Recognition of a bacterial stress-response A/B barrel protein by a helical minibinder

The surface covered by the binder was a largely helical patch on a bacterial stress-response A/B barrel domain-containing protein. It was rich in alanine and proline, with a few larger aliphatic and charged side chains among them. The binder was a 65-residue miniprotein with three helices.

Target sequence: MLRHVVLFKWNPETPPEKIAEIEAAMHALQSKIPQVAEYEWGTDVSVQGLSQGFTHCFVVSFRSEADRDVYAPHPDHAAFIALSKPHREVVMTFDYFARDADGAMV

Starting binder sequence: GSNLSEAELEARALVERVLSEIEEEAEEKGLSLEEIAALYKDKIEKYAKSGIGPEFMRVLKAEMP

A model of the two together, with the target as the first chain:
């Protein structure tokens, strides 16, 4: 499983209702883009004070790099980007092939 | 590298312009997500078939987190 991890830090002036709209739009992508195999998200609850101002984490999972290559330029993904880009101060991405505790690809 | 080909520089400028145009039209007209997706598809298809299509698509994918 290929995991595409996306972290958002919002512009300080971003209204809560806009954030909720963006959360809903990201959630909807899994029904619009068949290549999204798994999706989960959450907001930071860490206690270390090391989140660097990032509050949101989205994890989009693919069965292959080919499926990610369909997702990246997909029109519905692009519409989500157009909605979210004016409100995100920083985006960080991290992509990895999932491994179990023994290091085997899962 | 720091030395980009002319095709890569053209593709980067074009991707930035296309995405900015979509964002501006979406805001100006209050477009729905479905309308933005349709607009993007129309604009991307045009440039994907152009002489810099491969460079355009590679740069475009890099702009889509």

All structures and binding effects described here were computed rather than measured, and however believable, they remain predictions.

In the starting model, the binder's second helix laid L33, I36, A37, Y40 and K41 along the target between P73 and L83. From its third helix, M57, L60 and K61 gathered around target P73, while the terminal M64 and P65 reached target I81 and its neighbours. In the first helix, binder E23 formed a salt bridge with target K85. Each mutant was made from the best binder so far, the current lead, and compared with it.

1. M64F, in the binder's tail, was predicted to leave binding about the same. The methionine had rested on target A72, A78 and I81. Phenylalanine kept these partners and added target P73, while binder I44 came against target P75. This nonpolar patch apparently accepted either a flexible chain or an aromatic ring, but the added contacts brought no clear benefit, and M64 was retained.

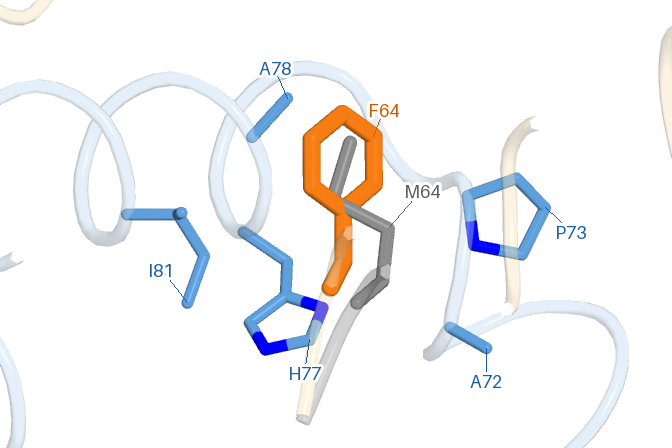
M64F beside target A72, P73, H77, A78 and I81, with the old side chain in gray, the new one in orange and target residues in blue. Only one of the repeated predictions is pictured each time, with dashes for its possible hydrogen bonds; a bond that most other predictions lack is treated as absent in the text.

2. L60H, in the third helix, was predicted to impair binding severely. The leucine had lain against target P73, whereas the mutant could not be placed on the target with confidence. A polar imidazole may have been a poor substitute for an aliphatic group, either against the proline ring or among the binder's own helices. The leucine stayed.

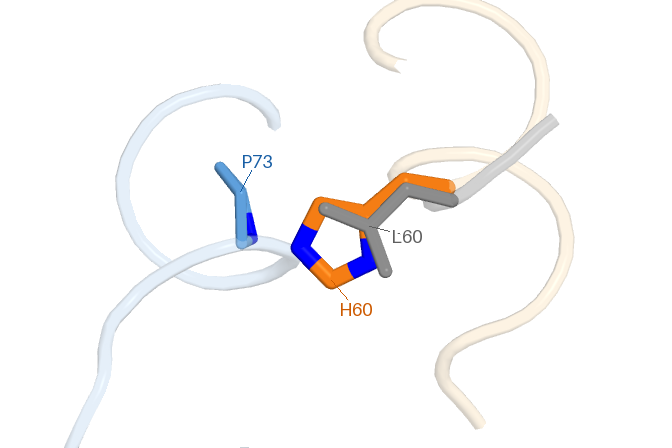
L60H shown with target P73.

3. Together, I36Q and K41R were predicted to impair binding greatly. Binder I36 had packed against target A79, but glutamine only grazed A79 and A82. The arginine kept the lysine's contact with target P75 and added a salt bridge to target D76. Binder Y40 and I44 also gained contacts, while binder E23 lost its bridge to target K85. Poorer nonpolar packing at position 36 may have outweighed the gains, although the two mutations were not separated. Neither was kept.

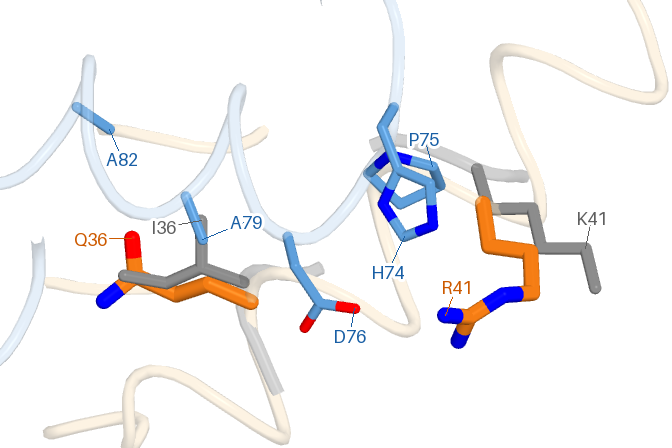
K41R and I36Q with target H74, P75, D76, A79 and A82.

4. The charge reversal K41E was predicted to improve binding. Glutamate leaned on target P75 just as lysine had, so the contacts did not explain the gain. Both side chains have methylene groups that can meet a proline ring, which may be why the contact survived the change of charge. This mutant became the current lead.

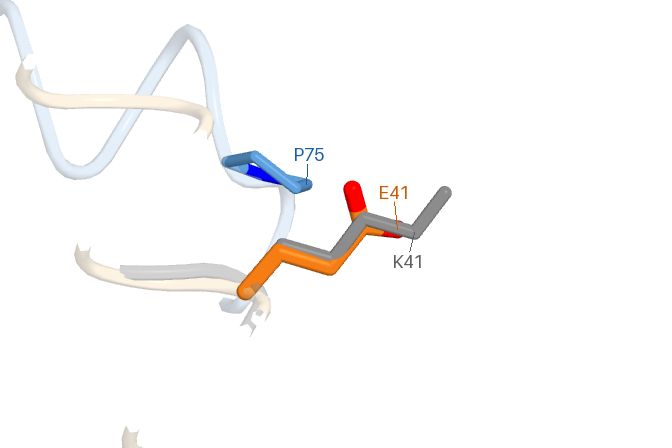
K41E next to target P75.

5. A large impairment of binding was predicted for A37I with Y40Q, and the pair was dropped. In the current lead, binder A37 sat against target P75, and binder Y40 covered target P73, P75 and A78 while hydrogen bonding to the P73 backbone. The mutant gave no reliable bound arrangement. Crowding by isoleucine, loss of the broad aromatic ring, or both could have been responsible.

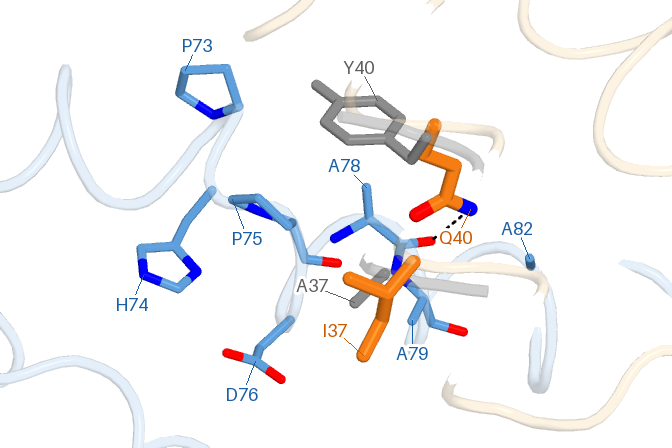
Y40Q and A37I with target residues including P73, P75, D76 and A78.

6. The mutant carrying E34Y and A37V was predicted to impair binding. Neither glutamate nor tyrosine at binder position 34 held a steady contact with the target. Valine retained the alanine's contact with target P75 and also met target D76. A branched side chain, less suited to a helix and now beside a carboxylate, may have fitted less well, though an effect of the tyrosine could not be excluded. The current lead was unchanged.

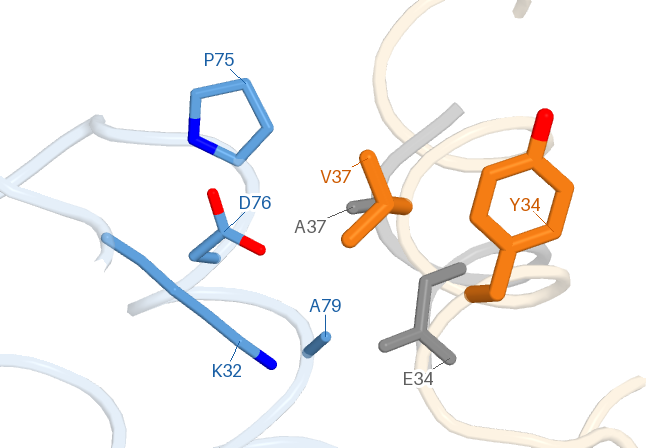
A37V and E34Y with target K32, P75, D76 and A79.

7. Combining E23L with Y40M was predicted to impair binding sharply. Leucine touched target P86 in place of the glutamate's salt bridge to target K85, which paired with binder E16 instead. Methionine reached only target A78, giving up the tyrosine's packing on P73 and P75 and its backbone hydrogen bond. Other contacts shifted too, with binder L33 leaving target L83 and binder M64 leaving target A72. Loss of the tyrosine was a plausible cause, but it was not isolated, and both mutations were discarded.

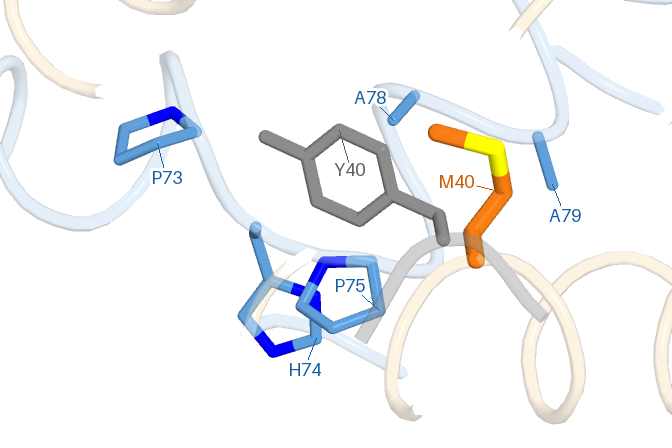
Y40M with target P73, H74, P75, A78 and A79.

8. L33P and K46E, both in the second helix, were together predicted to impair binding. The leucine had spanned target A25, A79 and L83, whereas proline merely brushed target K32 and A79. Binder position 46 had no lasting target contact in either form. Proline has a short reach and lacks a backbone NH, so it may have cost both packing and local helix geometry. The pair was not carried forward.

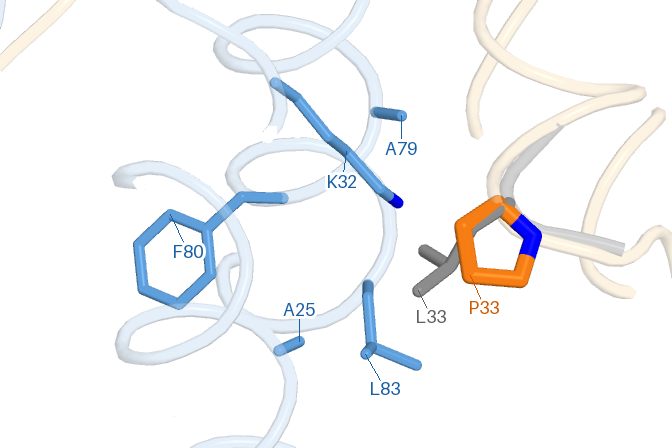
L33P with target A25, K32, A79, F80 and L83.

9. For L60D, the prediction was strongly impaired binding. The leucine made only glancing contact with target P73 in the current lead, and aspartate made no steady contact at all. However, binder M64 lost its hold on target A72, A78 and I81, while binder L19 moved onto A78 and I81 and binder E23 packed against target K85. Taken with L60H, this rearrangement suggested that a nonpolar residue at position 60 helped to position the third helix and tail. L60 was retained.

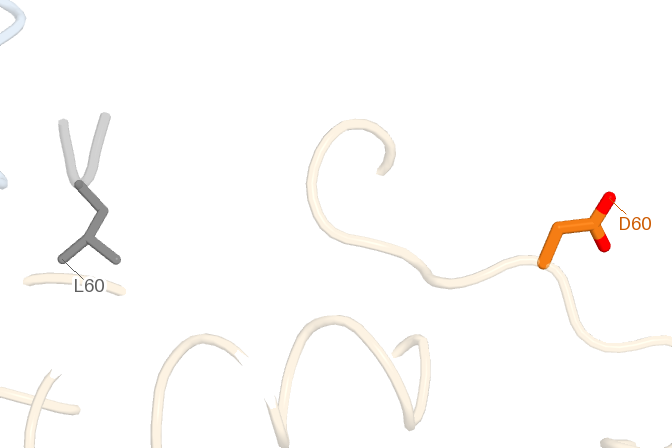
L60D with the old binder laid onto the new pose and no target residue near enough to be drawn.

10. L33Y paired with P65R was predicted to impair binding heavily. Tyrosine kept target A79 but traded A25 and L83 for K32, D76 and F80, with a hydrogen bond to the D76 backbone. At the binder's terminus, proline had packed against target I81 and V91 and made a backbone hydrogen bond to target H77, whereas arginine made only a backbone hydrogen bond to target R88. The new contacts apparently did not repay the aliphatic packing lost at the two sites, and neither mutation was adopted.

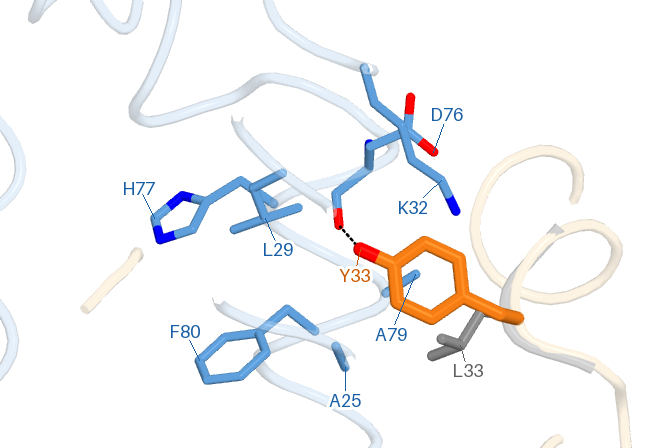
L33Y with target residues including A25, K32, D76, A79 and F80.

11. With E27V and K61I, binding was predicted to be severely impaired. Binder E27 had no regular partner on the target, while binder K61 had lain across target A72 and P73. No confident model of the mutant complex emerged. Branched isoleucine may have been unable to follow the path of the long, flexible lysine, but the valine could also have contributed. Both were set aside.

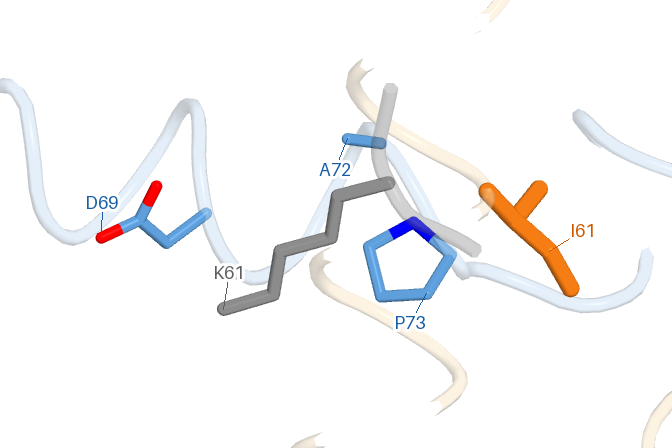
K61I, with the mutant laid onto the earlier design's pose, beside target D69, A72 and P73.

12. A48L together with R58K was predicted to improve binding. Neither position, in the second and third helices respectively, made steady contact with the target before or after, so direct contacts offered no explanation. An indirect effect on the binder's helices was possible, but it could not be assigned to either mutation. Both joined K41E in the current lead.

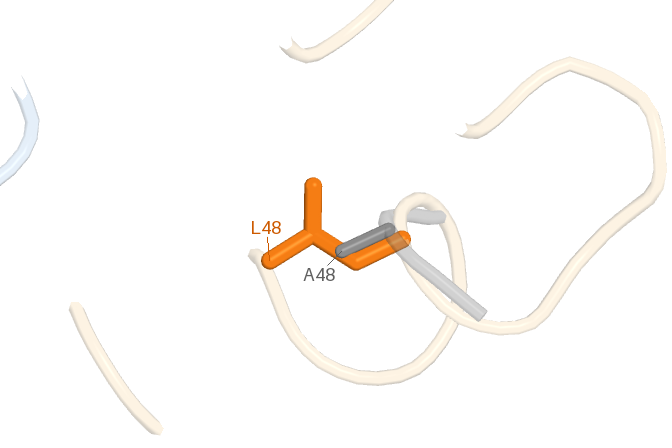
A48L, with no target residue close enough to be drawn.

13. Little change in binding was predicted for E6P with V59A. Neither binder position engaged the target in its old or new form. Elsewhere, binder M64 exchanged target A72 for P73, and a salt bridge that the current lead made between binder E34 and target K32 was lost, which suggested that this bridge was not essential. The current lead stood.

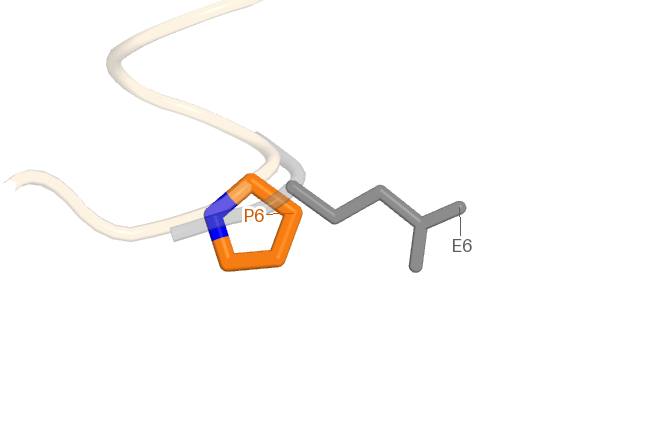
E6P, with no target residue within drawing range.

14. E34D was predicted to have no appreciable effect on binding. The shorter aspartate preserved the salt bridge to target K32 but lay close to the like charge of target D76. Either acid apparently served at this site, with any repulsion too small to matter or offset by the bridge. Glutamate was kept.

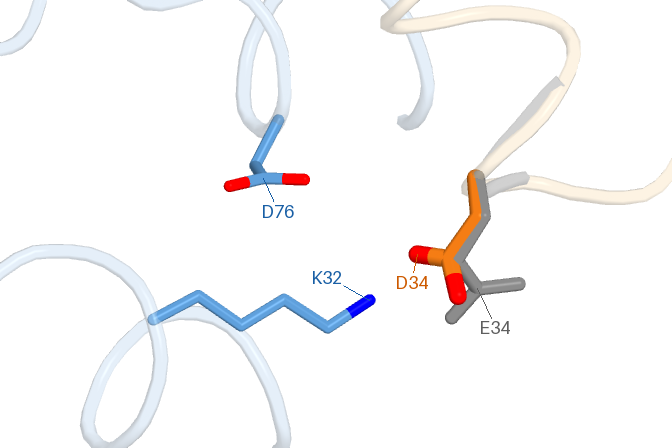
E34D with target K32 and D76.

15. E23M and A37L were jointly predicted to impair binding by a wide margin. In the current lead, binder E23 rested on target P86 and binder A37 on target P75, but the mutant could not be positioned reliably. Isoleucine, valine and now leucine at position 37 had each accompanied a predicted loss. This pointed to limited room beside target P75, although each had come with a second mutation. The pair was rejected.

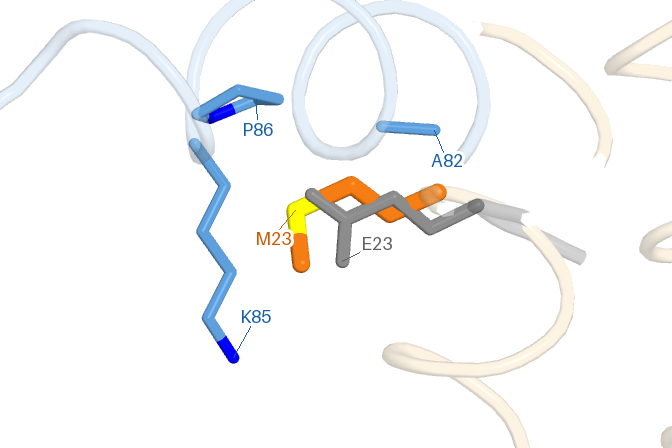
E23M with target A82, K85 and P86.

16. S20D, in the first helix, left predicted binding essentially unchanged. Neither serine nor aspartate made a persistent contact with the target, so the added charge presumably had little to act on across the interface. The serine remained.

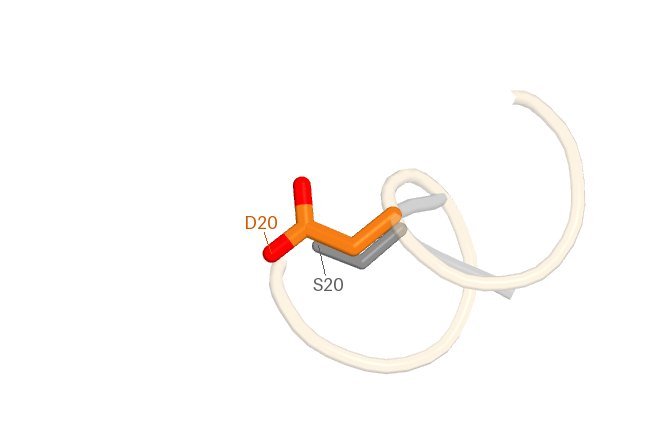
S20D, with no target residue near enough to be shown.

17. Y40R was predicted to impair binding drastically. The tyrosine had packed against target P73, P75 and A78 and hydrogen bonded to the P73 backbone, and with arginine no trustworthy bound pose was found. This single mutation isolated the importance of position 40, in keeping with the glutamine and methionine mutants. Arginine can donate hydrogen bonds, but its charged group probably could not replace an aromatic face against the prolines. Y40 was retained.

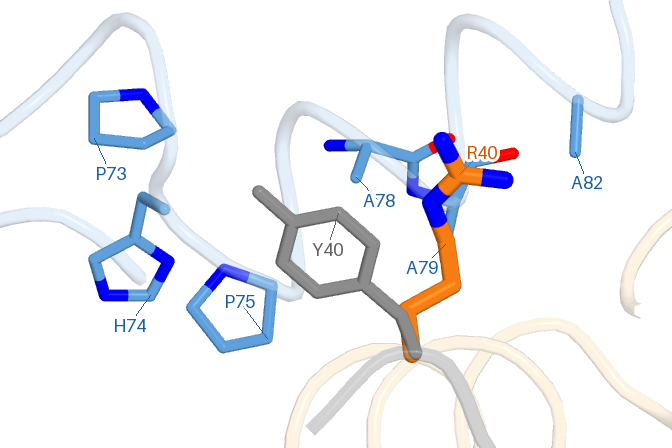
Y40R with target P73, H74, P75, A78, A79 and A82.

18. G1S combined with E34D was predicted to be roughly neutral for binding. The binder's first residue had no steady target contact in either form. Aspartate again paired with target K32 while lying near target D76, and binder E23 shifted from target P86 to A82. The result agreed with that of E34D alone, and neither mutation was taken up.

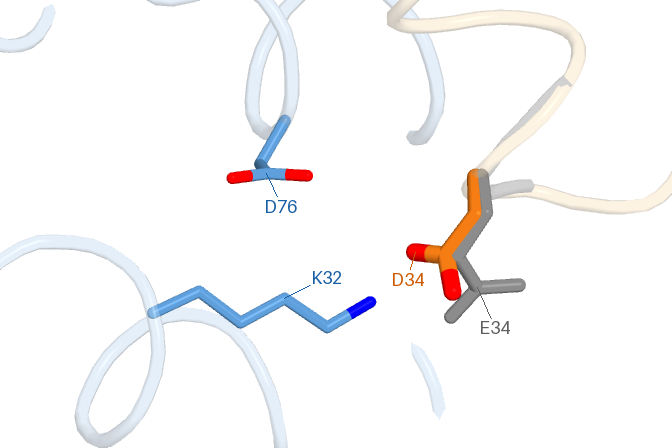
E34D shown beside target K32 and D76.

The best design overall was mutant 12, which carried K41E, A48L and R58K. It was predicted to bind far better than the starting design, and its interface was modelled with confidence.

Final binder sequence: GSNLSEAELEARALVERVLSEIEEEAEEKGLSLEEIAALYEDKIEKYLKSGIGPEFMKVLKAEMP

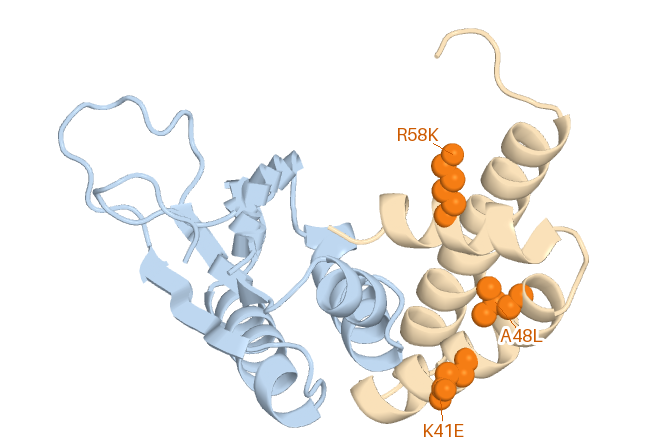
The whole final complex, with the target in pale blue, the binder in pale orange and the side chains changed by K41E, A48L and R58K as orange spheres.

The predictions favored a binder that met this alanine- and proline-rich surface with closely fitted nonpolar groups. The clearest preference was for tyrosine at binder position 40, with its ring against target P73, P75 and A78 and a hydrogen bond to the target backbone. Paired mutations suggested, less firmly, a need for aliphatic L33 and I36 over target A79, a small A37 beside target P75, a long K61 across target A72 and P73, and P65 against target I81 and V91. Binder position 60 favored leucine over histidine or aspartate despite little direct contact, and position 64 accepted methionine or phenylalanine.

Among charged binder positions, the predictions favored glutamate over lysine at 41 and tolerated either acid at 34. They also favored L48 with K58, for reasons the contacts did not reveal. They argued against replacing the tyrosine, enlarging position 37, or putting polar groups at the aliphatic sites, and a new salt bridge or hydrogen bond did not rescue mutants that had given up nonpolar packing.